# Mutating a nanobody against ClpS

The target is the ATP-dependent Clp protease adapter protein ClpS: MHAPSEIRLTFNQDRPQSNEDDGSGLAVQEAKPILQAPPMYKVVLFNDDYTPMDFVVEVLETFFSLNRELATKIMLTVHTEGRAVCGLFTRDIAETKAMQVNQYARESQHPLLCEIEKDG

The binder is a nanobody, numbered sequentially along its chain, and it starts as: QVQLVESGGGLVQAGGSLRLSCAASGISVSNSFMAWYRQDPGKQRALVARISPRGRTYYDDSVKGRFTISRDNAKNTVHLQMNSLKPEDTAVYYCNAFDVDTAEKYWGQGTQVTVSS

This is the structural model for those sequences.
């Protein structure tokens, strides 16, 4: 018989780091070191038939800090392949980038679509 | 709070020049897409010129070669130099800002430009 595990909703519990050199029977807890990289997300632009190519280049230069040469290459990839990755970020940064791009596109009356995808 | 205050409009003879200014507060012009729009009576506002945070400019075809948008980051202002004015340029001109970080858009109150024949 097992009790179902329950997800704790508090995140302020600090775990002391312990050294287990003396070999105890139970390693009940440990401070988790930073062994795991945070999950990364691609920020992706999608092609459409209406958004001007120069607008896409401007978006890439401004929101992704790309030079004009690389921004143009990525814009051409969007046009020819239907989509392109603009950058790789942690989730919160990727979400912010997609929101900024989509909002600017809508304020500029363009249907350009930007979404995030988990990398991996 | 963000404010955009336009100045420099007025009456000018055809072929003349005007310089519009947009003083911004509560927002950085260096971190915004700054633009000038104009509005004819009964019509929607139309984009005239835009300058990106990186300094890239766009102009409507009807004003290319006659109008120049520029930005003064130290004074937090944007300008529209309007040369070779035509009666068709008569409109209310609005300053517009899009803040890159917040994705919020702001408008000024507008300034009248009237070009007489």
């Amino acid at each position: 018989m097992h009790a179902p595990s329950e997800i704790r909703l508090t995140f302020n519990q600090d775990r002391p780091q312990s050294n287990e050199d003396d070999g105890s029977g139970l390693a009940v807890q440990e401070a988790k070191p930073i062994l795991q990289a945070p999950p990364m997300y691609k920020v992706v632009l999608f092609n459409d038939d209406y958004t001007p190519m120069d607008f896409v280049v401007e978006v890439l230069e401004t929101f992704f800090s790309l030079n004009r040469e690389l921004a143009t290459k990525i814009m051409l990839t969007v046009h020819t392949e239907g989509r392109a990755v603009c950058g790789l970020f942690t989730r919160d940064i990727a979400e912010t980038k997609a929101m900024q791009v989509n909002q600017y596109a809508r304020e500029s009356q363009h249907p350009l679509l930007c979404e995030i995808e988990k990398d991996g | 709070q963000v404010q955009l205050v336009e100045s420099g409009g007025g009456l000018v003879q055809a072929g003349g020049s005007l310089r519009l200014s947009c003083a911004a507060s509560g927002i950085s012009v260096s971190n915004s897409f700054m633009a000038w729009y104009r509005q004819d009576p009964g019509k929607q506002r139309a984009l005239v010129a835009r300058i990106s945070p990186r300094g890239r400019t766009y102009y409507d075809d009807s004003v290319k070669g006659r109008f120049t948008i520029s930005r003064d980051n130290a004074k937090n202002t944007v300008h529209l130099q309007m040369n070779s004015l035509k009666p068709e340029d008569t409109a209310v001109y609005y300053c517009n800002a899009f803040d890159v970080d917040t994705a919020e858009k702001y408008w000024g109150q507008g300034t009248q430009v009237t070009v007489s024949s």

Every structure and every effect on binding described here is a computed prediction, not a measurement.

Trial 1. D101Q replaces an aspartate in the binder's CDR3 whose backbone forms a hydrogen bond to Q100 of the target. Predicted affinity after the mutation stands far below that of the parent, the best design so far, which for now is the starting sequence. The variant has no reliable placement on the target. Glutamine has the same backbone atoms, so the listed contact does not explain the loss. The aspartate side chain may help shape the loop, but that is conjecture. D101 stays.

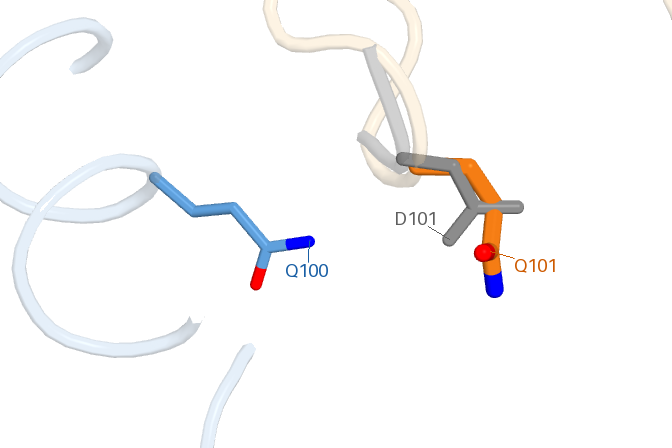
The binder's D101Q mutation beside target Q100, with the old side chain in gray, the new one in orange and the target's residues in blue. Throughout, dashed lines are the polar contacts of just the one model drawn; the text follows the consensus of the predictions, so the two can differ.

Trial 2. F33H changes a CDR1 phenylalanine that rests against four target residues: E58, T62, F63 and Y104. The modelled interaction with the target is much worse than the parent's, and no dependable binding pose emerges. Histidine is still a flat ring, but it is smaller and more polar. The likely lesson is that this partly aromatic patch needs the broad, nonpolar face of phenylalanine, which is kept.

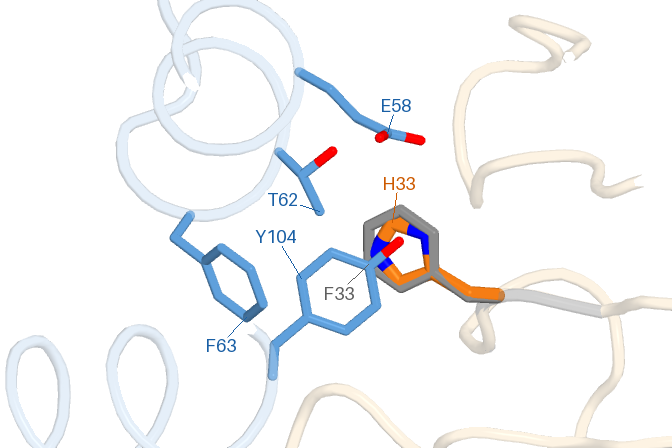
F33H laid onto the parent's pose, with target residues E58, T62, F63 and Y104.

Trial 3. F33L and S52H are made together, one at that same phenylalanine and the other at a CDR2 serine that only grazes target E58. Under this pair, predicted binding is far worse, and the nanobody cannot be placed with confidence. Leucine keeps the hydrophobic character but gives up the ring, while histidine adds bulk where there may be little room. Either could be responsible, and the trial cannot separate them. Both are dropped.

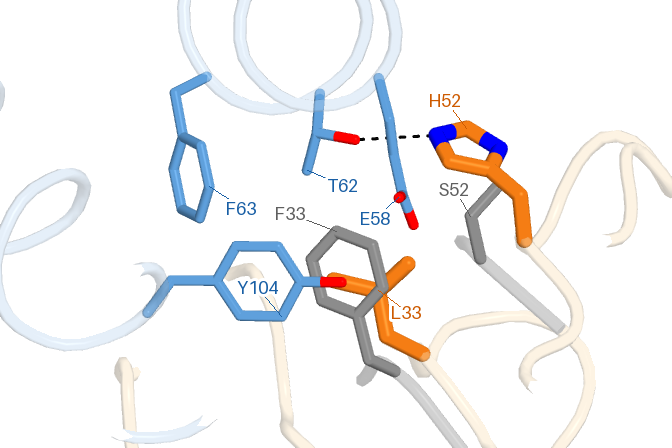
F33L and S52H, shown with target residues E58, T62, F63 and Y104.

Trial 4. P53Y replaces the CDR2 proline that lies against target T62. This variant is expected to bind the target much less well than the parent, and its position on the target is uncertain. Proline is compact and restricts the backbone, whereas tyrosine is large and leaves the backbone freer. The mutation could therefore crowd the target's helix, loosen the binder's loop, or both. The proline remains.

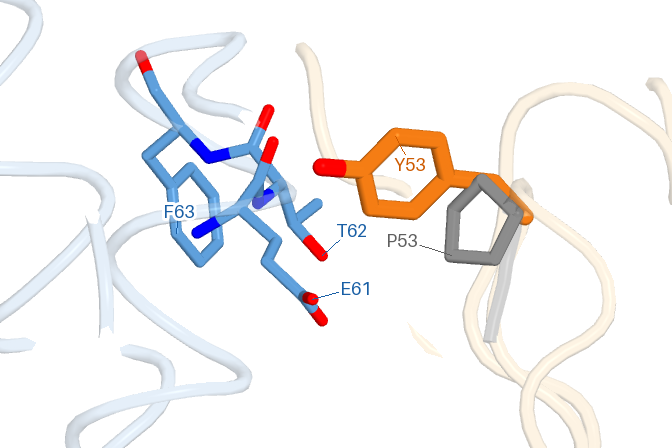
P53Y superimposed on the parent's pose, near target residues E61, T62 and F63.

Trial 5. A103L enlarges a CDR3 alanine that sits against the target's Q103. Predicted affinity is severely compromised, and no convincing complex is found. A larger hydrophobic side chain can help when there is a cavity to fill. Here the loop probably lies so close to the target's helix that a methyl group fits and a leucine does not. Alanine is retained.

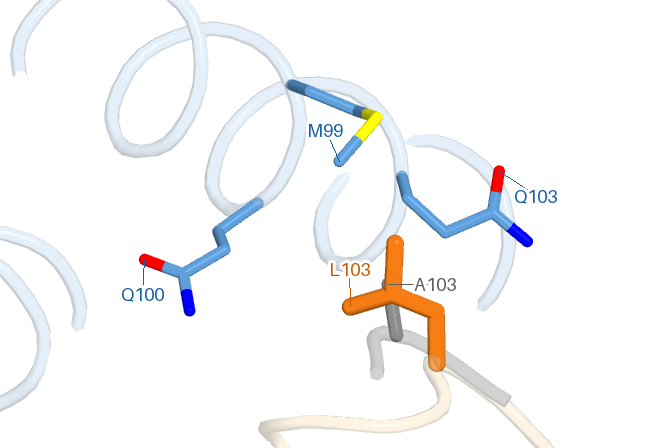
A103L with target residues M99, Q100 and Q103.

Trial 6. R56Y removes a CDR2 arginine with mixed surroundings: it forms a salt bridge with target E61 but also lies near the like charge of target R68. The variant is predicted to leave the binder far less able to bind, with no settled pose. A neutral tyrosine would remove both the repulsion and the attraction, so the result suggests that the salt bridge is worth more than the nearby positive charge costs. The parent is unchanged.

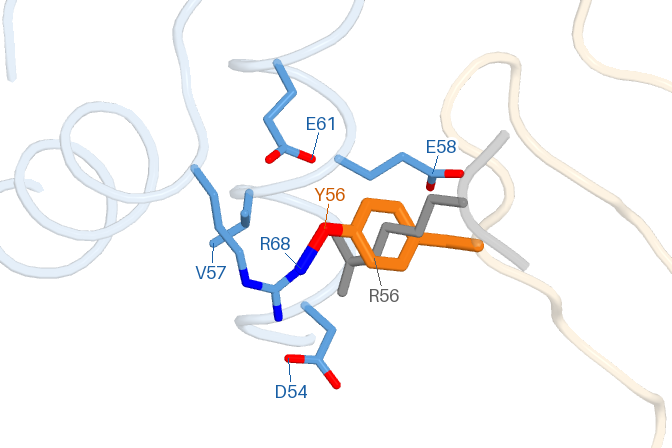
R56Y among target residues D54, V57, E58, E61 and R68.

Trial 7. S52E puts a glutamate in place of the binder's serine that brushes target E58. Computed affinity falls well below that of the parent, and the variant finds no trustworthy position on the target. The mutation would bring a longer, negatively charged side chain up to an acidic residue, so repulsion and crowding are both plausible causes. Notice that a position can make little contact and still be a poor place to add something. Serine stays.

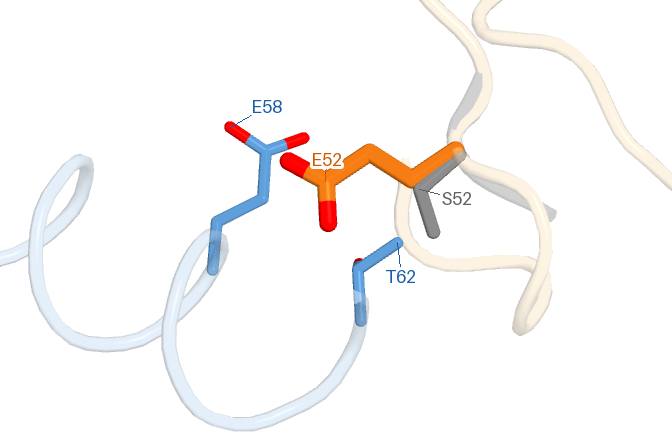
S52E laid onto the parent's pose, next to target residues E58 and T62.

Trial 8. K105M replaces a CDR3 lysine that both packs against target E107 and forms a salt bridge with it. The modelled interaction is better than the parent's. Methionine keeps the packing against E107 and loses the charge pairing. One reading is that the long nonpolar stem of lysine is the useful part, since a surface salt bridge often gains little once the cost of shedding water is paid. K105M is carried forward into the new parent.

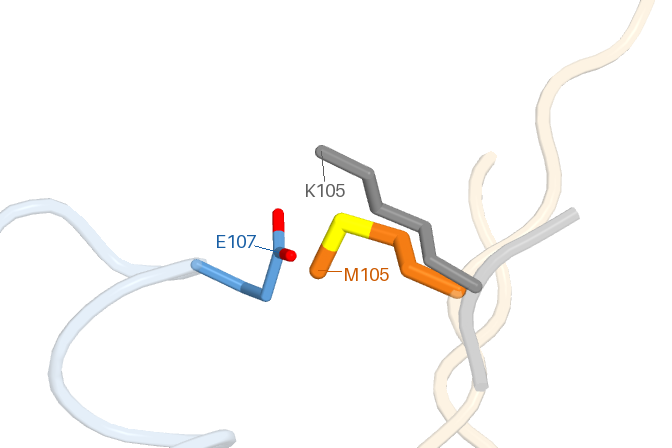
K105M beside target E107.

Trial 9. R50K and T102S are two conservative mutations made at once. R50, in CDR2, forms a salt bridge with target E58 and a hydrogen bond to target Y104, while T102, in CDR3, has no consistent contact with the target. With both in place, predicted binding is better. K50 keeps both of the arginine's interactions, and S102 still makes no regular contact. Elsewhere, the binder's A103 now packs against target Q100, and its S52 eases away from target E58. These shifts suggest a small resettling of the interface, but neither mutation can be credited alone. Both join the parent.

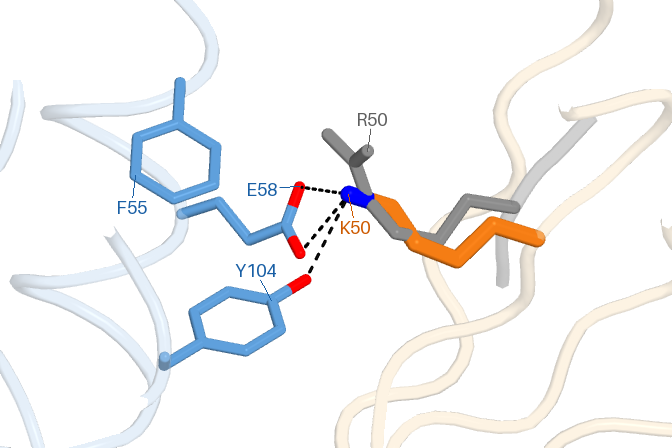
R50K with target residues F55, E58 and Y104.

Trial 10. S52A takes the hydroxyl off the binder's serine, which now makes only marginal contact with target E58. The variant is expected to bind about as well as the parent. Alanine has no persistent contact with the target, so the hydroxyl seems to contribute little. Set beside S52E, this suggests that position 52 tolerates small, uncharged residues. With no gain to carry forward, the parent keeps serine.

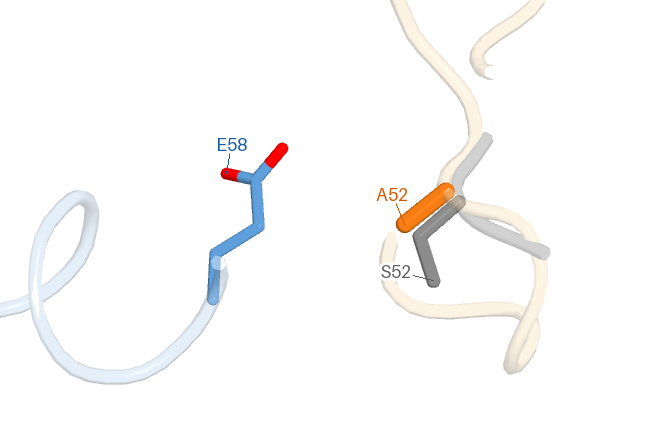
S52A next to target E58.

Trial 11. P53L and V100D alter two of the binder's loops together. P53 rests on target T62, and V100, in CDR3, lies against target T62 and F63 while its backbone forms a hydrogen bond to target Q100. Predicted affinity is badly compromised, and the pose becomes unreliable. Aspartate would press a charge against the ring of F63, which is usually costly. Leucine, like the earlier tyrosine, would give up proline's compact rigidity. The blame cannot be divided, and neither mutation is kept.

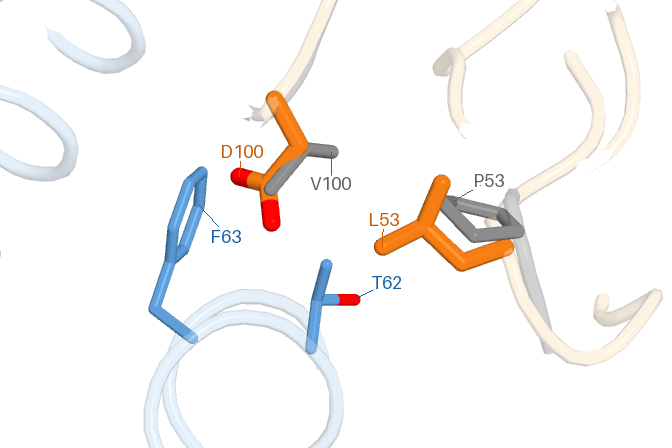
V100D and P53L superimposed on the parent's pose, with target residues T62 and F63.

Trial 12. F98Y adds a hydroxyl to the CDR3 phenylalanine that packs against target Q103, Y104 and E107. The mutation is predicted to leave the binder much less able to bind. Tyrosine still touches Q103 and Y104, and it gains contact with target F63 and a hydrogen bond to the backbone of target Q100, but it loses E107. The contacts alone do not explain so large a drop. Perhaps the ring must shift to accommodate a hydroxyl that is costly to bury. A new hydrogen bond is no guarantee of improvement, and F98 stays.

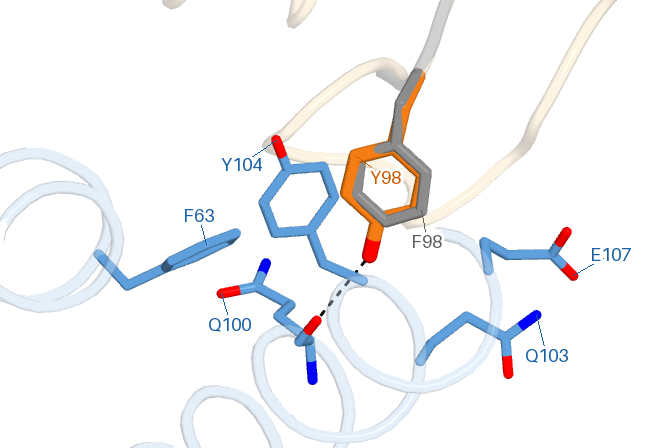
F98Y among target residues F63, Q100, Q103, Y104 and E107.

Trial 13. F33P returns to the CDR1 phenylalanine that spans target E58, T62, F63 and Y104. Predicted affinity ends up far below the parent's. Proline reaches only Y104, and the losses spread: the binder's K50 loses its hydrogen bond to target Y104, its F98 leaves target E107, and its V100 leaves target T62. The phenylalanine ring thus appears to support neighbouring contacts as well as making its own, which would fit the histidine result too. The mutation is discarded.

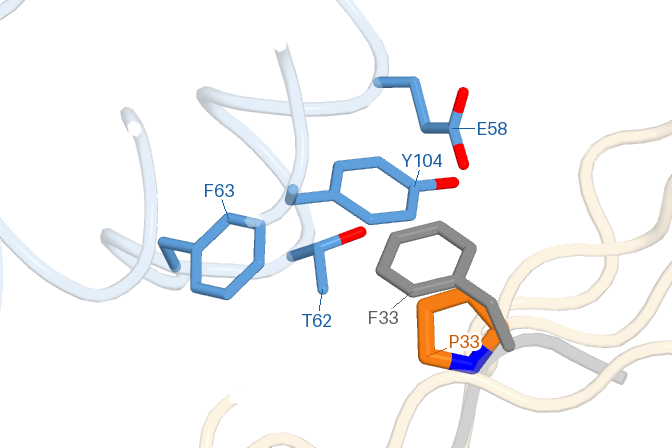
F33P with target residues E58, T62, F63 and Y104.

Trial 14. R56Y is tried again, now in a parent carrying R50K, T102S and K105M. Here the arginine packs against target E61 and R68, forming a salt bridge with the first despite the like charge of the second. The modelled interaction is much worse than the parent's. This time the variant does have a pose, in which tyrosine leans on R68 but no longer touches E61. Seeing the same outcome in two backgrounds strengthens the inference that the pairing with E61 matters. R56 is retained.

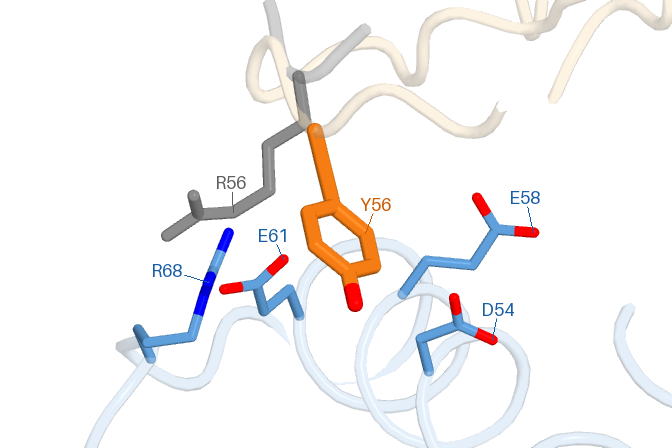
R56Y near target residues D54, E58, E61 and R68.

Trial 15. R54V shortens a CDR2 arginine. In the starting design it forms a hydrogen bond to the backbone of target E61, but in the current parent it packs against E61 and bonds to the backbone of target L66. With valine here, predicted binding is better. Valine only skims E61, and the binder's V100 loses its contact with target T62, so the contacts do not account for the gain. The arginine's changing partners hint that it is loosely held, and a small, less flexible residue may cost less to fix in place. R54V enters the parent.

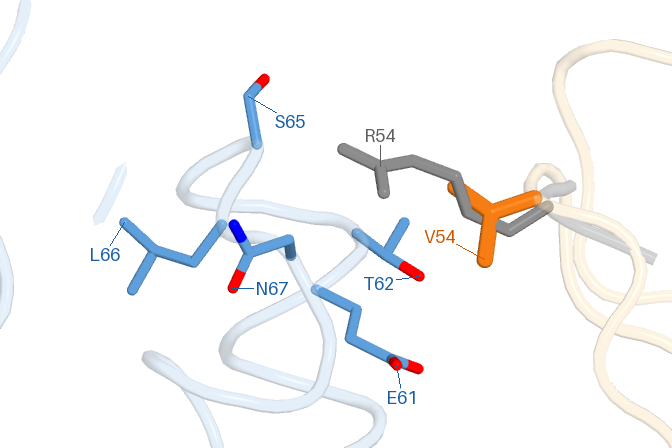
R54V with target residues E61, T62, S65, L66 and N67.

Trial 16. F33W and Y58N are made together. The first enlarges the binder's ring that lies on target E58, T62, F63 and Y104, and the second replaces a CDR2 tyrosine with no lasting target contact. The variant is expected to bind far less well than the parent, and it has no credible pose. Tryptophan may be too large for the space phenylalanine fills, although Y58N could also disturb the binder's own structure. Neither is tested alone, and both are dropped.

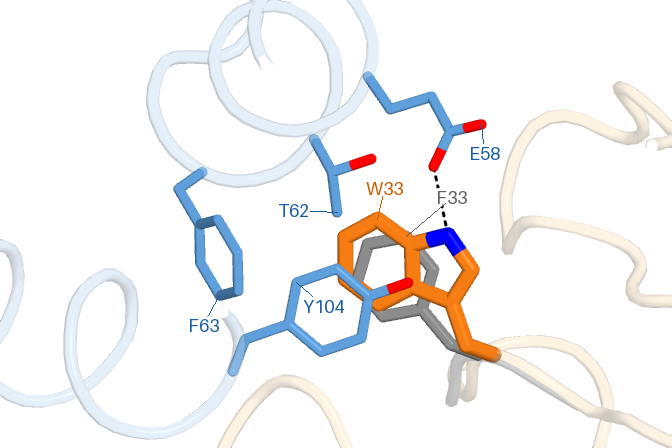
F33W with target residues E58, T62, F63 and Y104.

The best design overall comes from trial 15 and carries R50K, R54V, T102S and K105M. It has a confidently modelled interface and is predicted to bind far better than the starting design.

Its sequence is: QVQLVESGGGLVQAGGSLRLSCAASGISVSNSFMAWYRQDPGKQRALVAKISPVGRTYYDDSVKGRFTISRDNAKNTVHLQMNSLKPEDTAVYYCNAFDVDSAEMYWGQGTQVTVSS

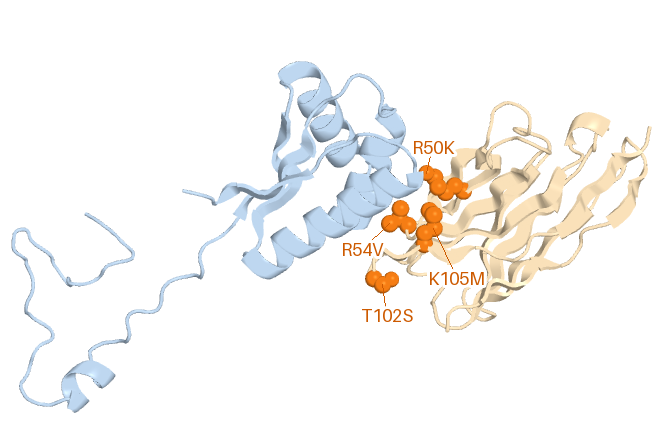
The whole final complex, with the target in pale blue, the binder in pale orange and the side chains that differ from the start as orange spheres.

On this helical face of ClpS, the predictions favor a closely fitted nonpolar centre. The binder's F33 covers target E58, T62, F63 and Y104, and its F98 covers target Q103, Y104 and E107. Phenylalanine is preferred to everything tried at either position. Compact residues surround them: P53 on target T62, V100 on target F63, and A103 against target M99, Q100 and Q103. The backbones of the binder's V100 and D101 form hydrogen bonds to target Q100, and the aspartate is worth keeping even though its side chain's role is unclear.

The predictions also favor positive charge in two places, with the binder's K50 pairing with target E58 while bonding to target Y104, and its R56 pairing with target E61. Not every polar contact needs preserving, since methionine is preferred to lysine at binder position 105 and valine to arginine at 54. Position 52 suits a small, neutral residue. The changes to avoid are an acid at 52, added bulk at 53 or 103, a hydroxyl on the ring at 98, and loss of the ring at 33 or the charge at 56. A charge at binder position 100 also looks risky, though it is only tested alongside another mutation.